# Reading a nanobody interface with a Granulibacter regulatory protein

The target was a transcriptional regulatory protein from Granulibacter bethesdensis, or possibly one domain of it. The binder was a 123-residue nanobody, numbered sequentially rather than by an antibody scheme.

Target sequence: MHQYEPYPISIPARTSETMTMLDVTADICPMTFVRTRIALDKLPSGALLSVLTAGDEASRNVPQSAAALGHEIIAIEHPQPGQTRILIRRQ

Starting nanobody: QVQLQESGGGLVQPGGSLRLSCAASGDMFGVYPMGWYRQAPGHQRELVAVKRSISSTRYTESVKGRFTISRDNARKMVYLQMNSLKPEDTAVYYCNAESPYTGSYPGERDDYWGQGTQVTVSS

The predicted pose of the binder on its target:
Amino acid sequence: MHQYEPYPISIPARTSETMTMLDVTADICPMTFVRTRIALDKLPSGALLSVLTAGDEASRNVPQSAAALGHEIIAIEHPQPGQTRILIRRQ
Amino acid sequence: QVQLQESGGGLVQPGGSLRLSCAASGDMFGVYPMGWYRQAPGHQRELVAVKRSISSTRYTESVKGRFTISRDNARKMVYLQMNSLKPEDTAVYYCNAESPYTGSYPGERDDYWGQGTQVTVSS
Repeated sequence: MHQYEPYPISIPARTSETMTMLDVTADICPMTFVRTRIALDKLPSGALLSVLTAGDEASRNVPQSAAALGHEIIAIEHPQPGQTRILIRRQ
Repeated sequence: QVQLQESGGGLVQPGGSLRLSCAASGDMFGVYPMGWYRQAPGHQRELVAVKRSISSTRYTESVKGRFTISRDNARKMVYLQMNSLKPEDTAVYYCNAESPYTGSYPGERDDYWGQGTQVTVSS
């Protein structure tokens, strides 16, 4: 049985890009993705957005919906139980 | 979580074409970069093509212009169209779903692989 051990987020070393942070942990669907989409739409192509979600529904819906719009899901991590951080590259 | 099943392999003459299919099942299919790898006897498994997003596609040099990867997220399908096949393309071809997860839960960081489909290009 493996114990849960948090790992550092593995962000590609190639970037000096400004990374925008968005916290939607206080939102409920559909507002979690609405806010995520608004933030992505404001970014130039290739820019990074880090989205912090709470709960199972947002942790699944946010990355699925962003990917459906064509954005790249770079990484998904769980910084603590019940929270999910999704790193998205703007298309 | 993700299960992958390849099909469409077979025996083909040089210059011929095959279309490989990969049927995916499981949750979160759309977030996984999807790819094709191949392994010939006595060789290491090598990347053939990967599609990381709608606009992000990469091919190994030896297949550029001959092979095309595509995906249909609604049907949870990944395809490899292989044209102008050569004897050196002979291998077992594997569908791969690359995990974007960086956590420490058991199995979370693991990629998913299909069982493989044999492609034989005989001279």

The site spanned a target helix bearing Arg60, Pro63 and Gln64, and a strand running from Glu72 to His78. The nanobody's CDR1 loop lay against the helix, CDR2 met the Glu72 end of the strand, and CDR3 ran alongside Ile76 toward His78.

All structures and changes in binding described here came from computation, not experiment. Each mutant was compared with the reference, the best design up to that point, beginning with the starting nanobody.

## Glu72 and the neighboring helix

The first mutant combined Arg52→His and Ser55→Asn in CDR2. Arg52 had formed a salt bridge with the target's Glu72, while Ser55 had no lasting contact. The pair was expected to reduce affinity. The binder shifted, His52 merely rested against Glu72, and Asn55 found no partner. Histidine is shorter than arginine and mostly uncharged, so the lost bridge was the likely cost.

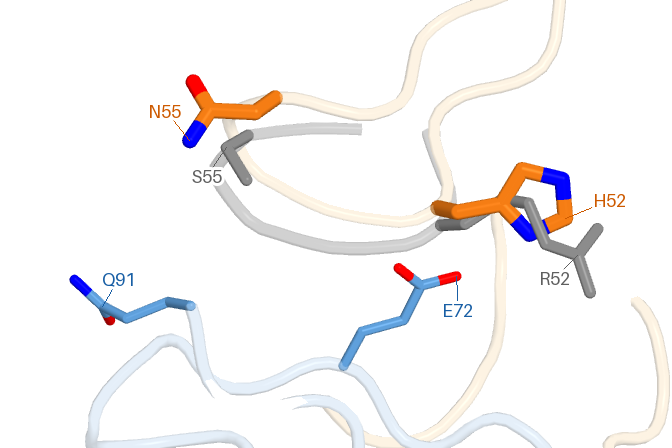
Arg52→His and Ser55→Asn near the target's Glu72 and Gln91, with old side chains gray, new ones orange and target residues blue. These views use one predicted model apiece and draw its polar contacts as dashes; the discussion ignores those that don't recur across predictions.

Next came Met28→Asn, Ser55→Asn and Pro100→Val. Met28 had lain against the target's Arg60 and Gln64, Ser55 was free, and Pro100 had touched the target's Ile76 and shared a backbone hydrogen bond with it. This mutant was predicted to be severely damaging. Val100 kept those contacts, but Asn28 offered only a hydrogen bond to Gln64, and Asn55 just grazed the target's Gly70 and Gln91. The binder moved, and its Tyr105 and Glu108 left the target's His78, suggesting a disturbance across the interface.

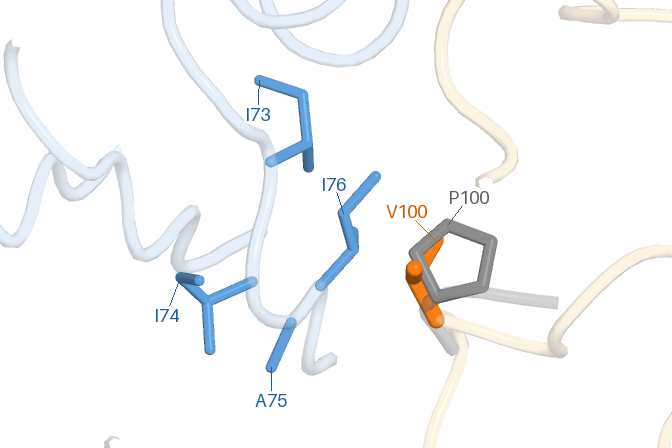
Pro100→Val beside target residues Ile73 to Ile76.

Met28→Asn was then paired with Ser56→Arg, changing the methionine on the helix and a CDR2 serine without a stable partner. The result was computed to be unfavorable. In a shifted pose, Arg56 formed a salt bridge with the target's Glu72, though it also lay against the like-charged Arg89. Asn28 touched and hydrogen-bonded to the target's Gln64 but no longer reached Arg60. Losing methionine's long nonpolar surface may have outweighed the new bridge.

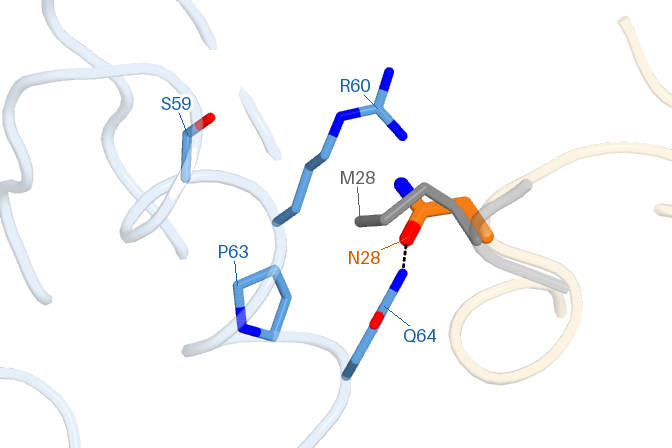
Met28→Asn with the target's Arg60, Pro63 and Gln64.

Asp27→Ile and Pro100→His replaced the salt-bridge partner of the target's Arg60 and the proline beside its Ile76. Together they were predicted to destabilize the complex greatly. No reliable binding pose emerged, so new contacts could not be read. Isoleucine cannot pair with a charge, and histidine is bulkier than proline, so either could have been responsible.

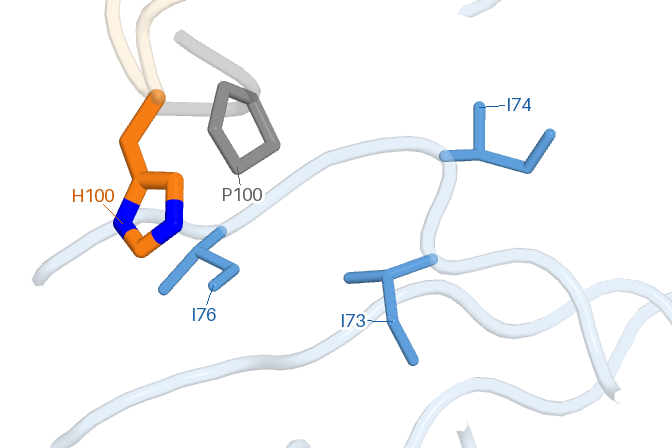
Pro100→His, overlaid on the reference pose, near the target's Ile73, Ile74 and Ile76.

Another mutant carried Arg52→Ser, Ser55→Gly and Gly103→Asp. Arg52 had bridged to the target's Glu72, Ser55 had been unengaged, and Gly103 had brushed the target's Ile76. A large drop in affinity was expected, and the binder could not be placed with confidence. Removing a positive charge near Glu72 and adding a negative one near nonpolar Ile76 were both plausible causes.

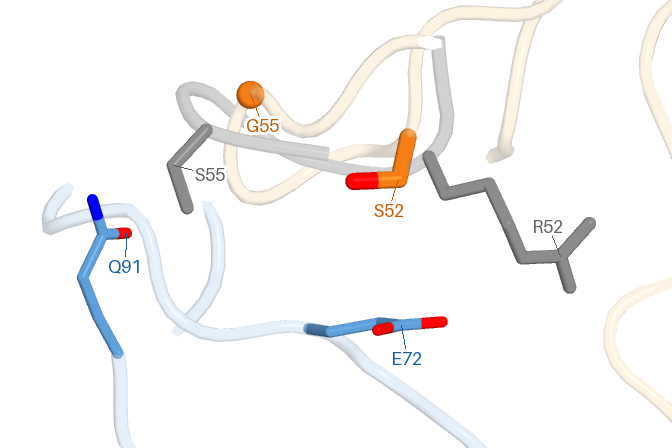
Arg52→Ser and Ser55→Gly, overlaid on the reference pose, near the target's Glu72 and Gln91.

## The Ile76 strand and its flanks

Ser53→Gly, Tyr105→Phe and Arg109→Phe altered residues that had touched, respectively, the target's Glu72, His78 and, only faintly, Tyr7. The combination was predicted to be damaging. None of the new residues held a contact, and the binder's Thr102 lost its side-chain hydrogen bond to the backbone of the target's Ile76. The cost probably reflected several small losses.

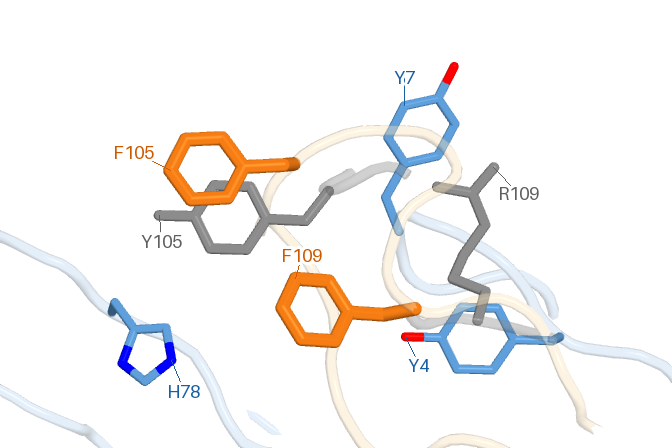
Tyr105→Phe and Arg109→Phe with the target's Tyr4, Tyr7 and His78.

The following mutant contained Ser53→Pro, Ile54→Thr and Pro100→Val, at positions that had rested on the target's Glu72, Gly70 and Ile76. It was computed to be highly unfavorable. As the binder moved, Pro53 lost contact, Thr54 settled against the target's Glu72 and Gln91, and Met28 gained the target's Pro63. Val100 held on to Ile76, but Thr102's side-chain hydrogen bond disappeared. Proline may have distorted CDR2, although Val100, present in both this and an earlier mutant, was also suspect.

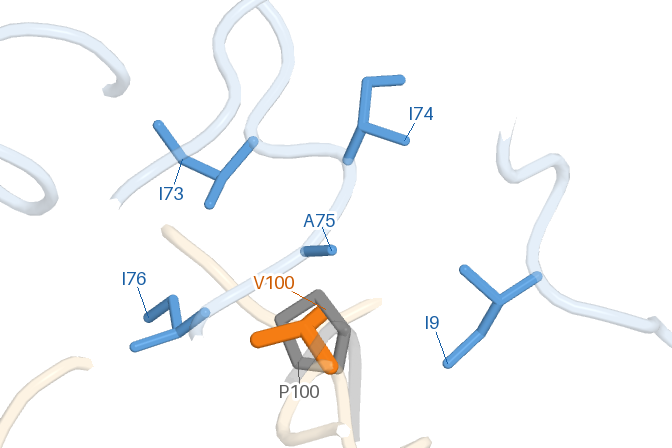
Pro100→Val near the target's Ile9 and Ile73 to Ile76, with the old binder overlaid on the new pose.

Asp27→Asn, Val31→Arg and Gly103→Gln followed. Asp27 had paired with the target's Arg60, Val31 had nestled among its Pro63, Gln64 and Ile73, and Gly103 had skimmed its Ile76. These replacements were expected to reduce affinity sharply, and no trustworthy pose was found. Asparagine removed the charge facing Arg60, while arginine was probably too long and polar for valine's niche, but their effects could not be separated.

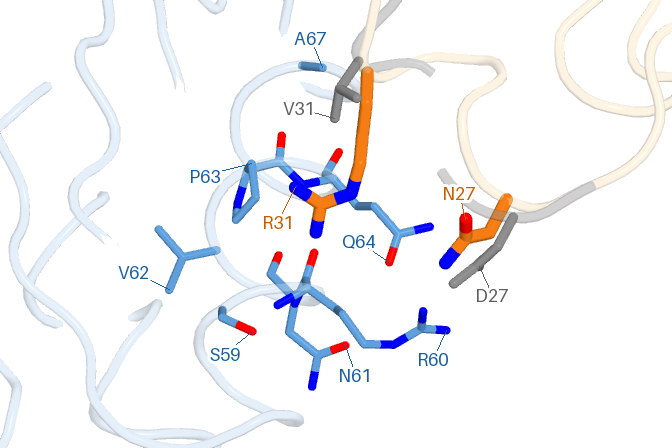
Val31→Arg and Asp27→Asn, overlaid on the reference pose, along target residues Ser59 to Ala67.

Within CDR3, Thr102→Ile was combined with Arg109→Lys and Asp110→Tyr. Thr102 had hydrogen-bonded to the backbone of the target's Ile76 through both main chain and side chain. Arg109 had grazed the target's Tyr7, and Asp110 had no regular partner. The mutant was expected to enhance affinity and became the reference. Ile102 kept the main-chain bond and added contact with the target's Ala75, while the binder's Glu108 now also leaned on the target's His78. Lys109 and Tyr110 made no lasting contacts. Isoleucine, branched like threonine and well suited to strands, may have more than repaid the lost hydroxyl with nonpolar surface, though it was not tested alone.

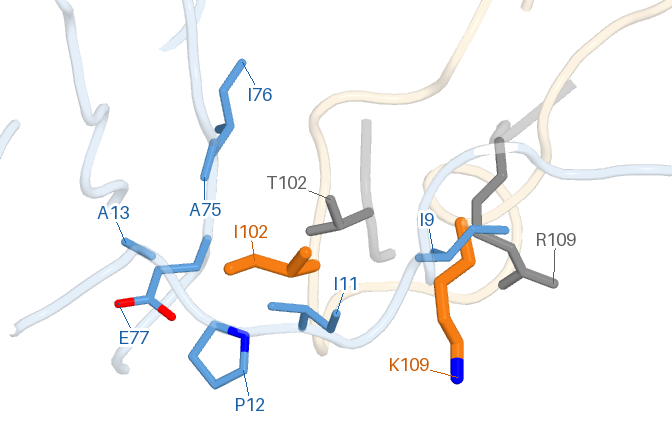
Thr102→Ile and Arg109→Lys near the target's Ile9, Ala75, Ile76 and Glu77.

Met28→Phe was a single replacement of the residue lying across the target's Arg60 and Gln64. It was predicted to destabilize the complex. Phe28 touched the same residues, but the binder was displaced. The contacts did not explain the loss; perhaps a rigid ring followed the helix surface less well than flexible methionine.

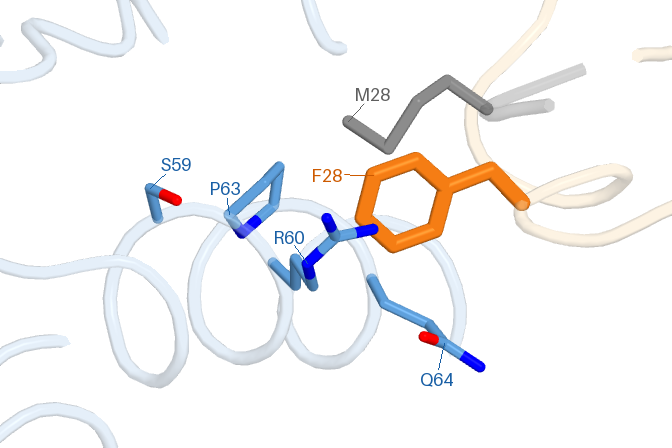
Met28→Phe against the target's Arg60, Pro63 and Gln64.

Tyr101→Phe and Glu108→Asp trimmed a tyrosine that had lain against the target's Ile76 and a glutamate that had touched and hydrogen-bonded to its His78. The pair was predicted to be very damaging, leaving no dependable pose. Aspartate may have been too short to reach His78, or the tyrosine hydroxyl may have supported the loop. Even conservative replacements could carry a large predicted cost.

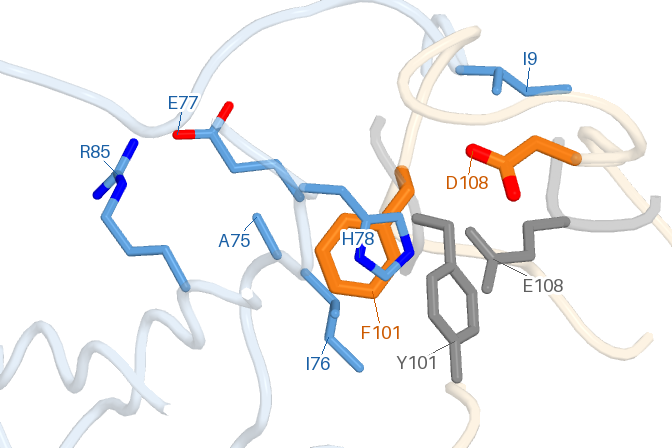
Tyr101→Phe and Glu108→Asp, overlaid on the reference pose, near the target's Ile76, Glu77 and His78.

## Charged patches and the loops facing them

Asp27→Glu and Arg52→Met changed the binder's salt-bridge partners for the target's Arg60 and Glu72. This was computed to be unfavorable. In the altered pose, Met52 still touched Glu72 but could not pair with its charge, and Glu27 had no stable contact. Retaining the negative charge at position 27 had not preserved its bridge, suggesting that length mattered too.

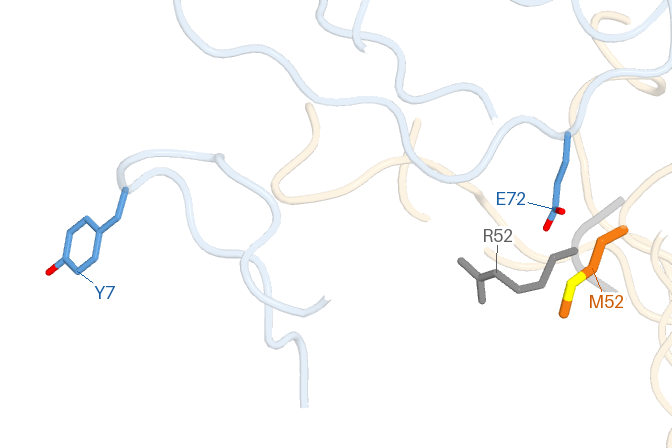
Arg52→Met with the target's Tyr7 and Glu72.

Ser56→Arg returned, this time with Pro106→Tyr. Ser56 had only brushed the target's Glu72, and Pro106 had no persistent contact. The mutant was predicted to be advantageous and took over as the reference. Arg56 again bridged to Glu72 while lying against the target's Arg89, and Tyr106 found no partner. The binder shifted, releasing Tyr105 and Glu108 from the target's His78. The added bridge plausibly outweighed those losses and the nearby like charge. That would implicate Asn28 in the earlier Arg56 mutant, although an indirect benefit from Tyr106 remained possible.

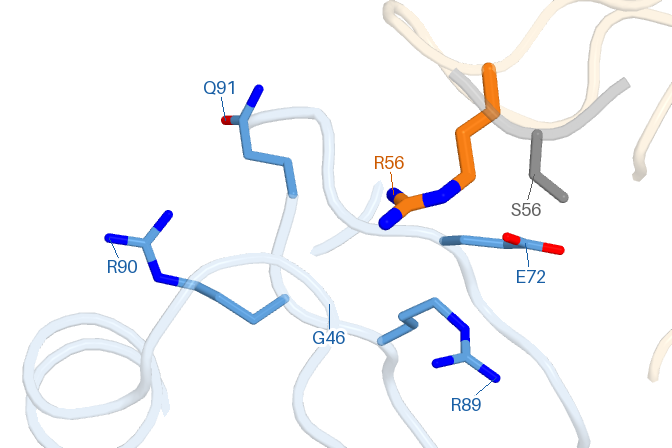
Ser56→Arg among the target's Glu72, Arg89 and Gln91.

Met28→Phe was retried on this reference, where methionine still covered the target's Arg60 and Gln64. Now it was expected to reduce affinity greatly. Phe28 kept both neighbors, but the binder moved and Asp27 lost its salt bridge to Arg60. The ring apparently could not be accommodated without disturbing the adjacent charge pair.

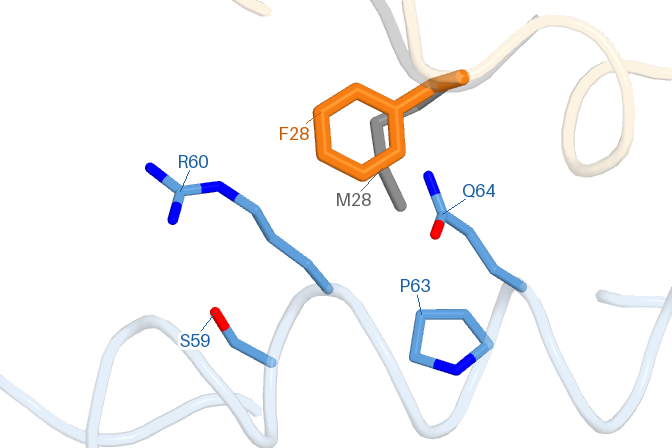
Met28→Phe beside the target's Ser59, Arg60, Pro63 and Gln64.

Tyr101→Lys came with the reversion Ile102→Thr. Tyr101 had rested on the target's Ile76, while Ile102, backbone-bonded to Ile76, had by now settled against the target's Ser10 and Glu77. The pair was predicted to destabilize the complex severely, and no credible pose was obtained. Because threonine had supported a pose in the starting design, suspicion fell mainly on lysine, a charged substitute for an aromatic ring beside a nonpolar residue.

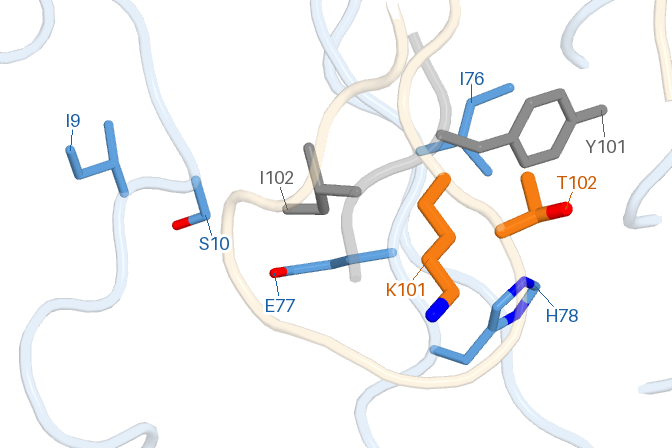
Ile102→Thr and Tyr101→Lys, overlaid on the reference pose, near the target's Ser10, Ile76 and Glu77.

Glu98→Arg reversed the charge of a CDR3 residue that had made no sustained target contact. It was predicted to stabilize the complex and was kept. Arg98 hydrogen-bonded to the backbone of the target's Glu5 and Pro6 and lay against Glu5 and Tyr7. With the accompanying shift, the binder's Tyr37 met the target's Tyr4, Arg52 gained a bridge to Glu5, and Asp27 made a backbone hydrogen bond with the target's Gln64. A long, positive hydrogen-bond donor probably suited this acidic N-terminal segment better than glutamate did.

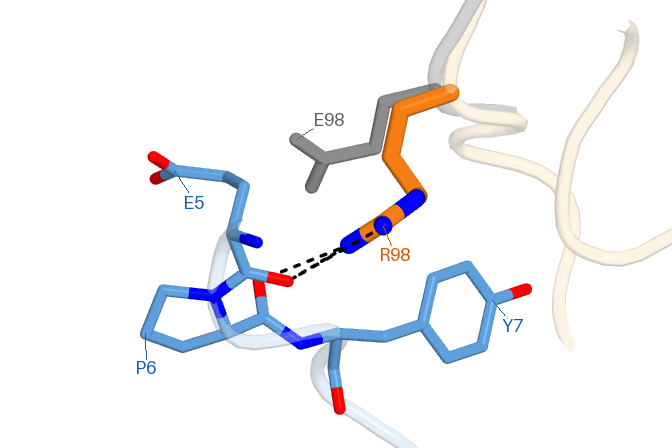
Glu98→Arg with the target's Glu5, Pro6 and Tyr7.

## The assembled interface

That mutant was the best design overall, carrying Ser56→Arg, Glu98→Arg, Thr102→Ile, Pro106→Tyr, Arg109→Lys and Asp110→Tyr. It was expected to bind far better than the starting nanobody, and its interface was modelled with confidence.

Final nanobody: QVQLQESGGGLVQPGGSLRLSCAASGDMFGVYPMGWYRQAPGHQRELVAVKRSISRTRYTESVKGRFTISRDNARKMVYLQMNSLKPEDTAVYYCNARSPYIGSYYGEKYDYWGQGTQVTVSS

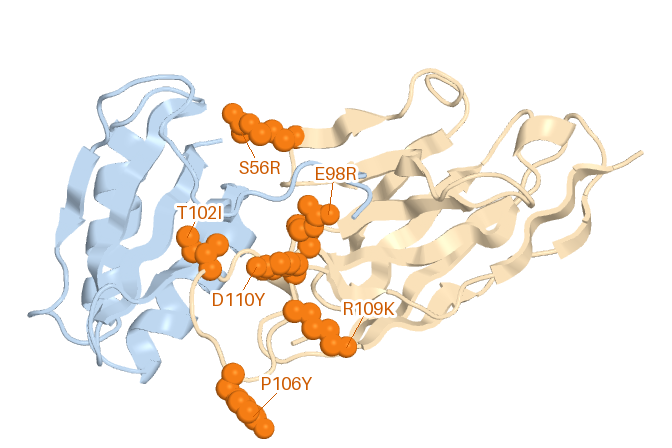
The whole final complex, with the target pale blue, the binder pale orange and side chains that differ from the start as orange spheres.

## What this target wants from a binder

The predictions favored positive side chains facing the target's acidic residues. The binder's Arg52 and Arg56 paired with Glu72, and Arg52 and Arg58 with Glu5. Arg98, the only gain traced to a single replacement, held the target's N-terminal backbone. Nearby, the binder's Tyr37, Arg45 and Trp113 met the target's Tyr4, and Tyr110 met its Tyr7.

Along the strand, the predictions favored backbone hydrogen bonds from Pro100 and Ile102 to the target's Ile76, with a branched nonpolar side chain at 102 and tyrosine at 101. The binder's Tyr105 ended up back on the target's His78, though that contact had proved expendable once. At the helix, the preferred binder residues were short, acidic Asp27 for Arg60, flexible Met28 across Arg60 and Gln64, and compact Val31 beside Pro63 and Ile73.

The clearest thing to avoid was phenylalanine at binder position 28. Mutants with asparagine there, without arginine at 52, or with replacements at 27, 31, 53, 100, 101 or 103 were also predicted to fare worse, but those warnings all came from combined changes and were less certain for any one position.